# Designing a minibinder for a Geoalkalibacter rubrerythrin protein

The target is a rubrerythrin diiron-binding domain-containing protein from Geoalkalibacter.

Target sequence: MQEFFDICSEIESTMCLIYRRMAHAVRGNEKLQELMLQLAKDEADHANQVRYARVLPQSESFAGVKIGKSRLELLLLKAQSLLRDLENDPPTEKHALLKAIELEEEFIGVHVGTAVEFKDEKLKERFSMLARDDEKHVGTLRAYFNAFYSPVT

Starting binder: MTILKEAYNEAVARGIDPEDMLDVISKILSGEYSIDIMDLSDEEVDDFLAIKEAVEEAVRRKRAQ

All structures and effects described here are computed predictions, untested by experiment.

## The binder's helices and connecting loop

Q: What happens on mutating binder serine 41 to aspartate and lysine 52 to alanine?

A: Predicted affinity is higher, and this variant becomes the template for further mutations. Loop position 41 still grazes target Arg71. In helix 3, Lys52 rests against target Leu77, which Ala52 hardly reaches. Meanwhile binder Leu29 gains packing with target Lys78 and Ser81, and binder Leu49 with target Glu73, suggesting a closer fit.

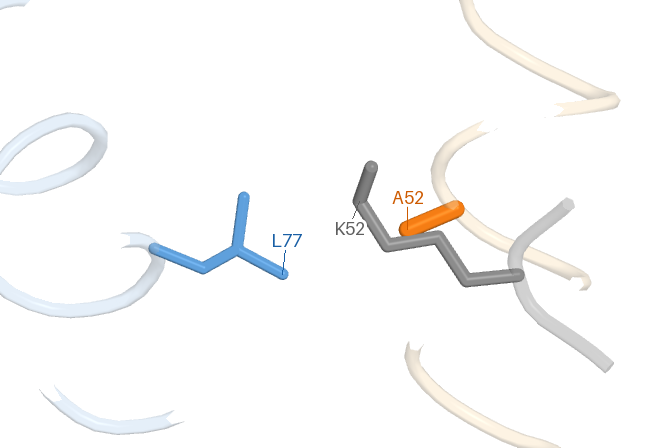
Lysine 52 to alanine near target Leu77, with the old side chain gray, the new one orange and target residues blue. Here and below, any dashes link polar atoms that lie close in one sampled model; only those that persist from model to model count as bonds in the text.

Q: What about serine 26 to aspartate, leucine 29 to aspartate and valine 45 to isoleucine?

A: The variant is strongly disfavored by the calculation, with no reliable bound structure. In the template, Leu29 of helix 2 lies against target Leu77, Lys78 and Ser81. Burying a charge there is probably costly, though the other mutations may contribute.

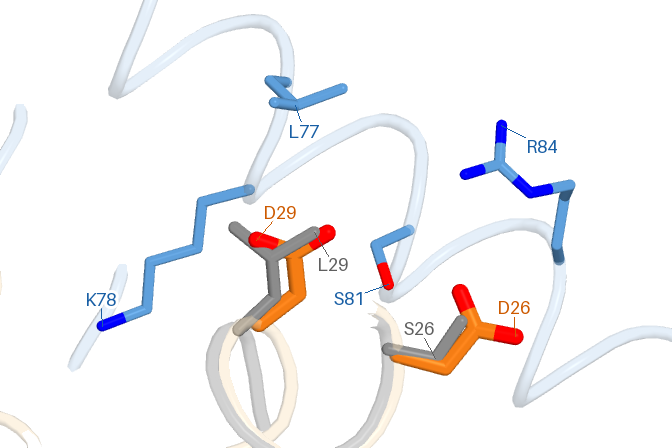
Leucine 29 and serine 26 to aspartate, overlaid on the template near target Leu77, Lys78, Ser81 and Arg84.

Q: How do the loop mutations isoleucine 37 to tyrosine and aspartate 41 to glutamate fare?

A: Predicted affinity is far lower, and the binder's placement is uncertain. Its Ile37 sits against target Leu74 and Lys78, where an aromatic ring may not fit.

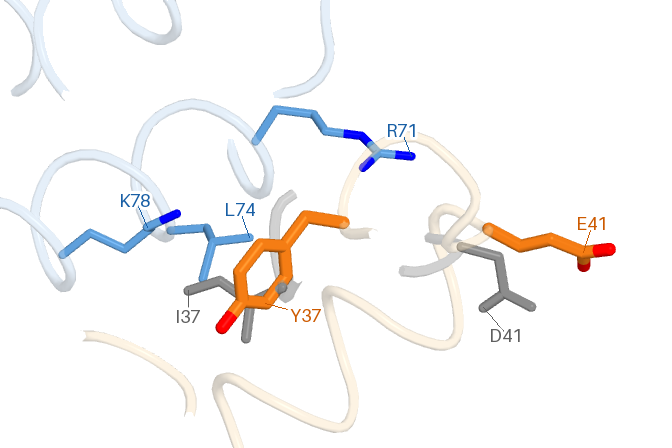
Isoleucine 37 to tyrosine and aspartate 41 to glutamate, near target Arg71, Leu74 and Lys78.

Q: What follows from leucine 29 to isoleucine, phenylalanine 48 to tyrosine and alanine 52 to glutamate?

A: The variant is predicted to bind more weakly, without a dependable pose. All three original residues lie by target Leu77, a nonpolar patch that may suit neither a hydroxyl nor a charge.

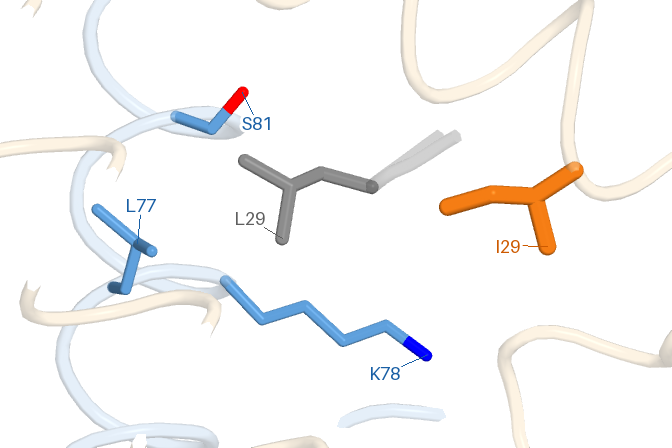
Leucine 29 to isoleucine, overlaid on the template near target Leu77, Lys78 and Ser81.

Q: And leucine 29 to isoleucine with valine 45 to leucine and leucine 49 to alanine?

A: This combination is computed to be very unfavorable, and no clear complex emerges. Binder Val45 and Leu49 both cover target Ser70 and Leu74. The replacements are all nonpolar, so size and shape appear to matter too.

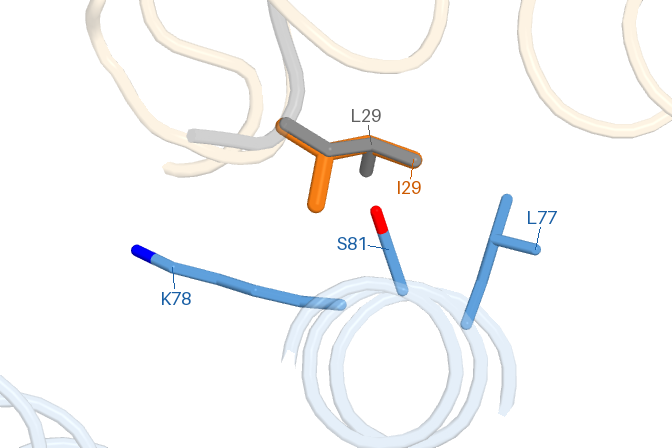
Leucine 29 to isoleucine in the template's pose, beside target Leu77, Lys78 and Ser81.

## The loop beside target Glu106

Q: What do binder aspartate 36 to asparagine and glutamate 56 to aspartate do?

A: Predicted affinity is about the same, so the template stays. Asn36 removes a negative charge near target Glu106 but makes no lasting contact. In helix 3, Asp56 loses a faint touch on target Leu77 and Arg84.

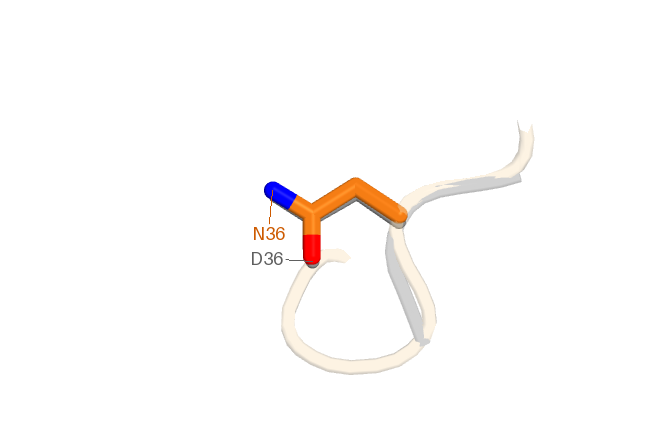
Aspartate 36 to asparagine, with no target residue near enough to show.

Q: What if isoleucine 37 to valine joins aspartate 36 to asparagine and glutamate 56 to aspartate?

A: The variant is predicted to bind far more tightly and becomes the template. Where binder Ile37 meets target Leu74 and Lys78, Val37 nestles against target Arg71, Leu74 and Leu75 and forms backbone hydrogen bonds to target Arg71 and Glu106. Binder Asn36 now leans on that glutamate, and binder Ser30 gains a hydrogen bond to target Ser81 and contact with Leu82, although binder Met38 loses contacts.

Only valine separates this variant from the previous one, so it earns the credit in this background. Being one carbon smaller, it probably lets the loop backbone settle within bonding distance.

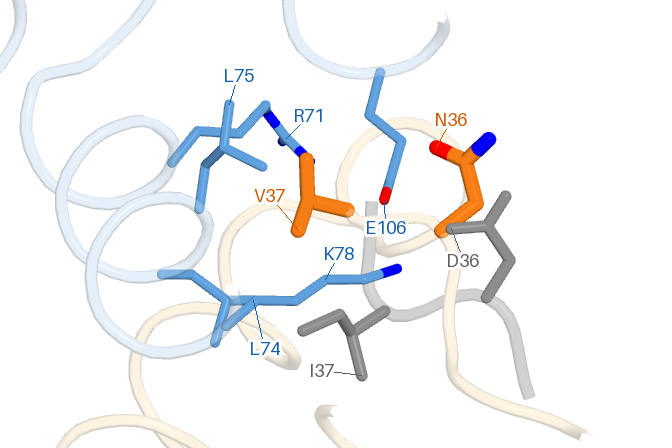
Isoleucine 37 to valine and aspartate 36 to asparagine, with the old binder overlaid on the new pose near target Arg71, Leu74, Leu75 and Glu106.

## The binder around target Arg71 and Leu74

Q: How does the binder respond to leucine 29 to tyrosine and valine 45 to glutamine?

A: Predicted affinity is much lower, with no trustworthy pose. Tyrosine may crowd target Leu77 and Lys78, while glutamine would bring a polar amide against target Leu74.

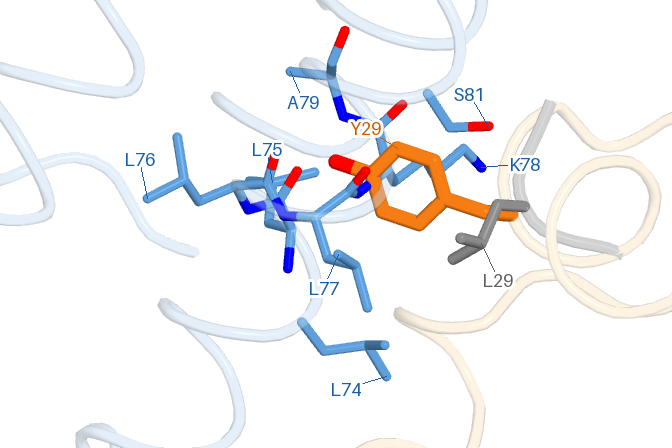
Leucine 29 to tyrosine, overlaid on the template near target Leu74, Leu77, Lys78 and Ser81.

Q: What comes of aspartate 41 to serine and glutamate 53 to alanine?

A: The pair is favored by the calculation and enters the template. The restored Ser41 still only brushes target Arg71, and position 53 in helix 3 has no stable target contact either way. Binder Met38 gains packing with target Ile67, but contacts at the mutated positions do not explain the result.

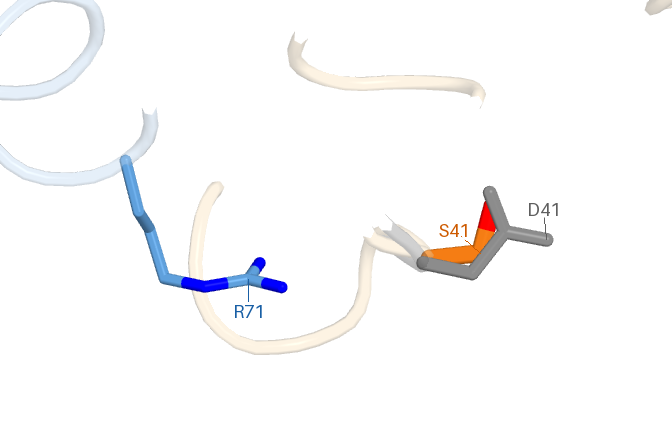
Aspartate 41 to serine beside target Arg71.

Q: What about leucine 40 to aspartate and leucine 49 to glycine?

A: These are computed to be highly unfavorable, leaving the pose unresolved. Binder Leu40 makes a backbone hydrogen bond to target Arg71, which aspartate might disturb. Glycine removes the side chain covering target Ser70, Glu73 and Leu74 and may loosen helix 3.

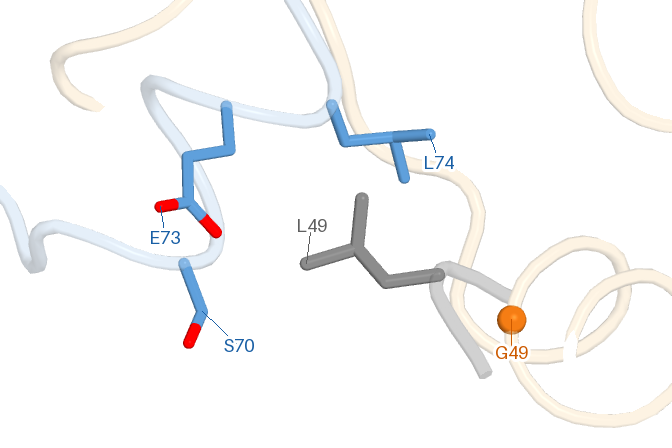
Leucine 49 to glycine, overlaid on the template near target Ser70, Glu73 and Leu74.

Q: How do isoleucine 35 to aspartate and valine 45 to phenylalanine fare?

A: The variant is predicted to bind far more weakly and cannot be placed reliably. Aspartate may unsettle the loop's backbone hydrogen bond to target Lys78, and phenylalanine may overfill the space by target Ser70, Arg71 and Leu74.

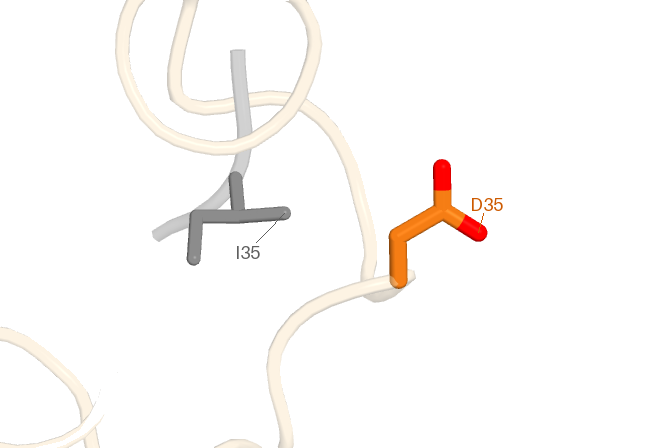
Isoleucine 35 to aspartate, with no target residue close enough to draw.

Q: What results from serine 30 to arginine and leucine 49 to asparagine?

A: Predicted affinity is far lower. In binder helix 2, Arg30 trades serine's hydrogen bonds to target Ser81 and Asp85 for a salt bridge with Asp85. Binder Asn49 hydrogen-bonds to the backbone of target Ser70 but packs less widely, and binder Gly31 loses its backbone bond to target Lys99. The new polar contacts apparently cannot repay the lost fit.

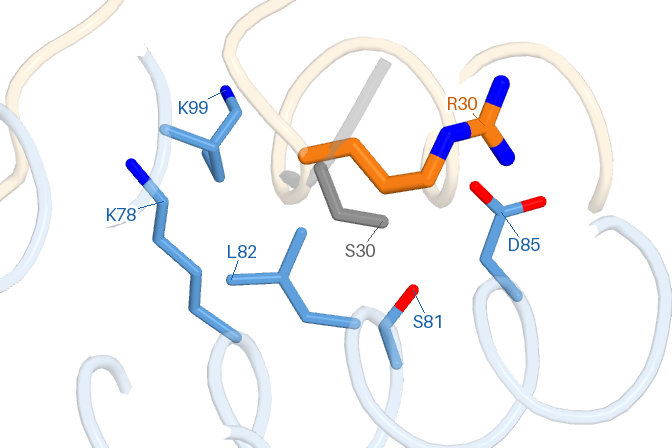
Serine 30 to arginine among target Ser81, Leu82, Asp85 and Lys99.

## The loop and the end of helix 2

Q: What happens with binder isoleucine 35 to leucine, asparagine 36 to aspartate and valine 37 to isoleucine?

A: The variant is heavily disfavored by the calculation. These positions lose their backbone hydrogen bonds to target Lys78, Arg71 and Glu106, and a negative charge returns beside that glutamate.

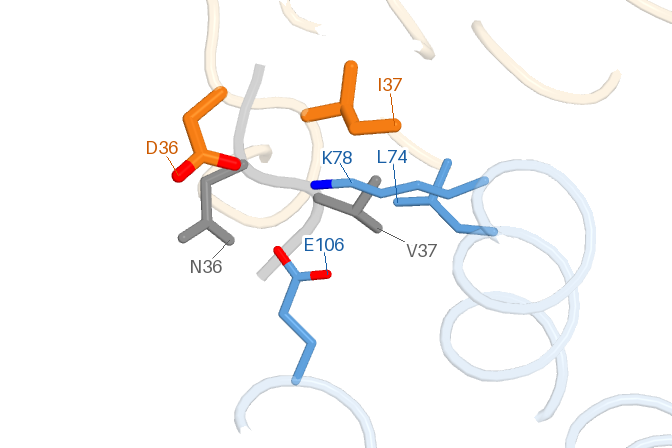
Valine 37 to isoleucine and asparagine 36 to aspartate, with the old binder overlaid on the new pose near target Leu74, Lys78 and Glu106.

Q: And serine 26 to glutamine with phenylalanine 48 to tryptophan?

A: Predicted affinity is much lower. Binder Gln26 gains a hydrogen bond to target Arg84, and Trp48 keeps the binder's contact with target Leu74. However, binder Leu29 no longer packs against target Ser81, and binder Ser30 loses its hydrogen bond there, suggesting that added bulk displaces helix 2.

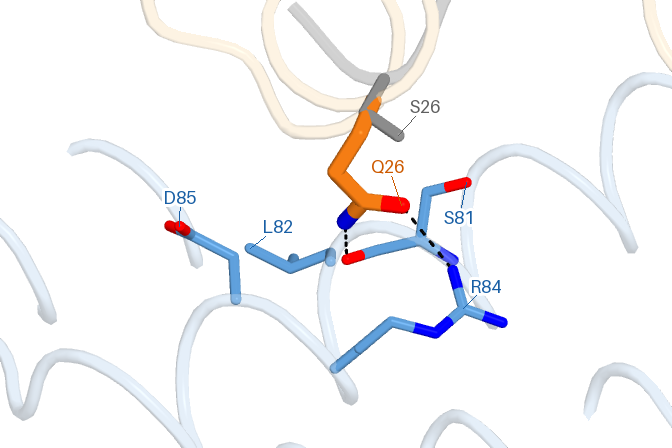
Serine 26 to glutamine near target Ser81, Leu82, Arg84 and Asp85.

Q: What do asparagine 36 to leucine, leucine 40 to isoleucine and aspartate 46 to leucine do?

A: They are computed to be very unfavorable, with no convincing complex. Leucine cannot reproduce the hydrogen bond from binder Asp46 to target Ser70, and may be a poor neighbor for target Glu106.

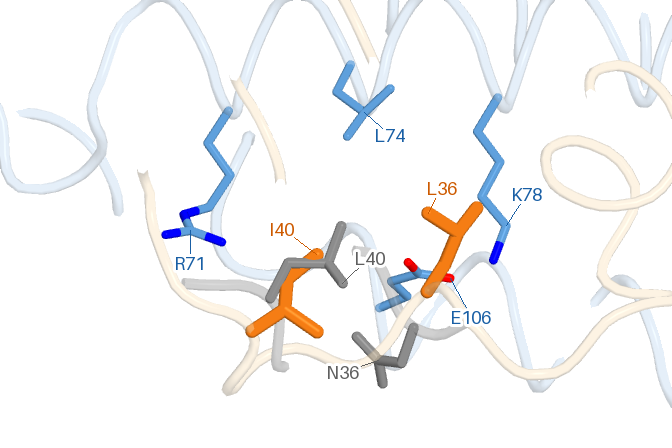
Asparagine 36 to leucine and leucine 40 to isoleucine, overlaid on the template near target Arg71, Leu74 and Glu106.

Q: What about glycine 31 to aspartate, isoleucine 35 to threonine and valine 37 to lysine?

A: The variant is predicted to bind much more weakly, and its pose is uncertain. All three original residues make backbone hydrogen bonds to the target. The mutations may distort this loop, and lysine would put a charge against target Leu74 and Leu75.

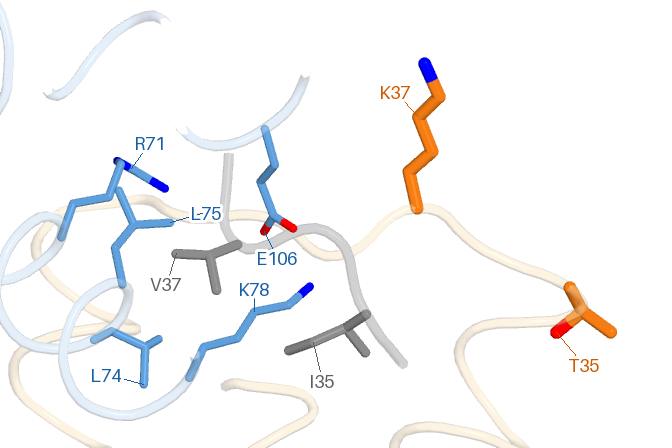
Valine 37 to lysine and isoleucine 35 to threonine, overlaid on the template near target Leu74, Leu75, Lys78 and Glu106.

Q: What if the only mutations are asparagine 36 to aspartate and valine 37 to isoleucine?

A: Predicted affinity is far lower. Although binder Met38 regains contacts, position 37 loses its backbone bonds and its packing with target Leu75, and binder Asp36 again faces target Glu106. Binder Ser30 also releases target Ser81 and Leu82, suggesting that the loop helps position helix 2.

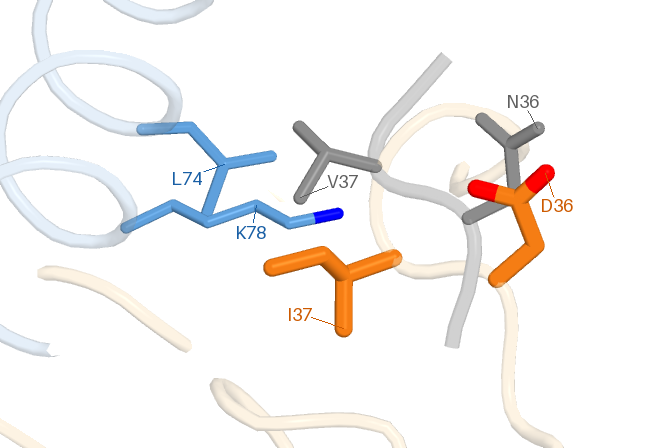
Valine 37 to isoleucine and asparagine 36 to aspartate, with the old binder overlaid on the new pose near target Leu74 and Lys78.

Q: How do serine 26 to tyrosine, glycine 31 to tryptophan and valine 45 to glutamate fare?

A: The calculation strongly disfavors them and finds no reliable arrangement. Tryptophan may strain the turn where binder Gly31 bonds to target Lys99, and glutamate would bring charge next to target Leu74.

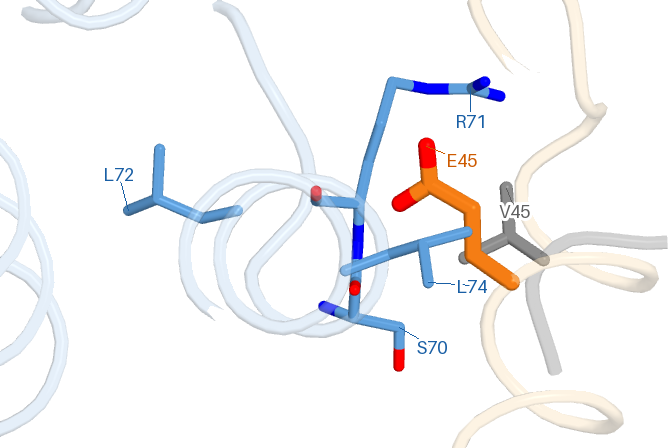
Valine 45 to glutamate, overlaid on the template near target Ser70, Arg71 and Leu74.

Q: What follows from serine 26 to asparagine, leucine 29 to methionine and serine 34 to alanine?

A: The variant is predicted to bind far more weakly. Binder Met29 reaches target Leu74 but leaves Ser81, and binder Ala34 lacks serine's hydrogen bond to target Glu102. Binder positions 26 and 30 also lose touch with target Ser81.

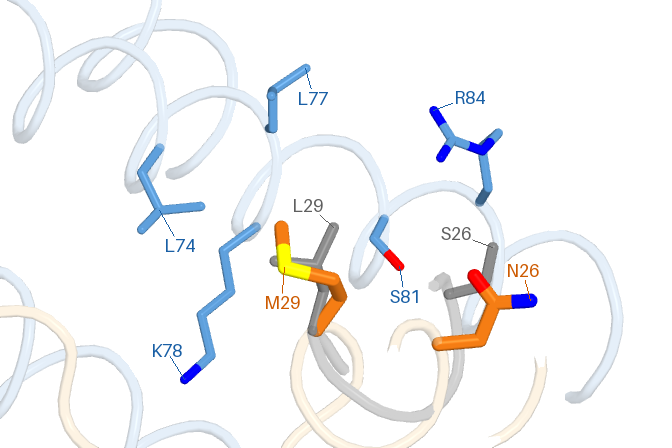
Leucine 29 to methionine and serine 26 to asparagine, near target Leu74, Leu77, Lys78 and Ser81.

## The whole interface

The best design carries aspartate 36 to asparagine, isoleucine 37 to valine, lysine 52 to alanine, glutamate 53 to alanine and glutamate 56 to aspartate. Its predicted affinity is far higher than the starting binder's, and its interface is modelled with confidence.

Final binder: MTILKEAYNEAVARGIDPEDMLDVISKILSGEYSINVMDLSDEEVDDFLAIAAAVDEAVRRKRAQ

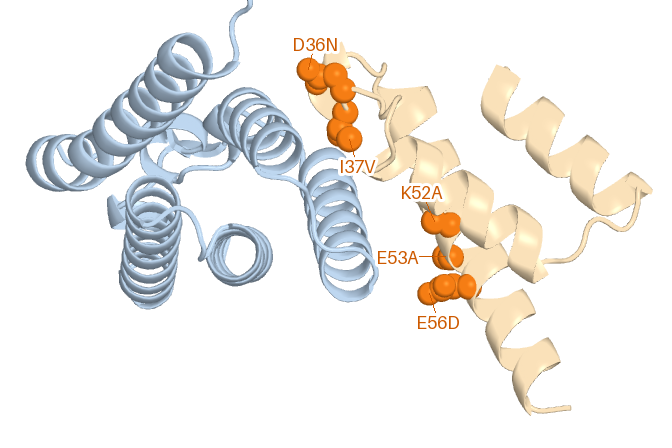
The final complex, with the target pale blue, the binder pale orange and side chains that differ from the start as orange spheres.

The predictions favor closely fitted nonpolar side chains along the target helix bearing Leu74, Leu75 and Leu77: binder Leu29, Val37, Val45, Phe48 and Leu49. The clearest preference is for valine over isoleucine at 37, beside a neutral Asn36, with the loop backbone bonding to target Arg71 and Glu106. Other preferences are less certain because the mutations come in groups.

Around this core, the favored binder keeps small residues at Ser30, Gly31 and Ser34, facing target Ser81, Asp85, Lys99 and Glu102. Its acidic Asp42 and Asp46 pair with target Arg71 and Ser70, while its Ile35 and Leu40 supply backbone bonds. The predictions argue against putting charge or extra bulk in the core, trimming binder Leu49, or gaining a polar contact at the expense of the fit of the loop and helix 2.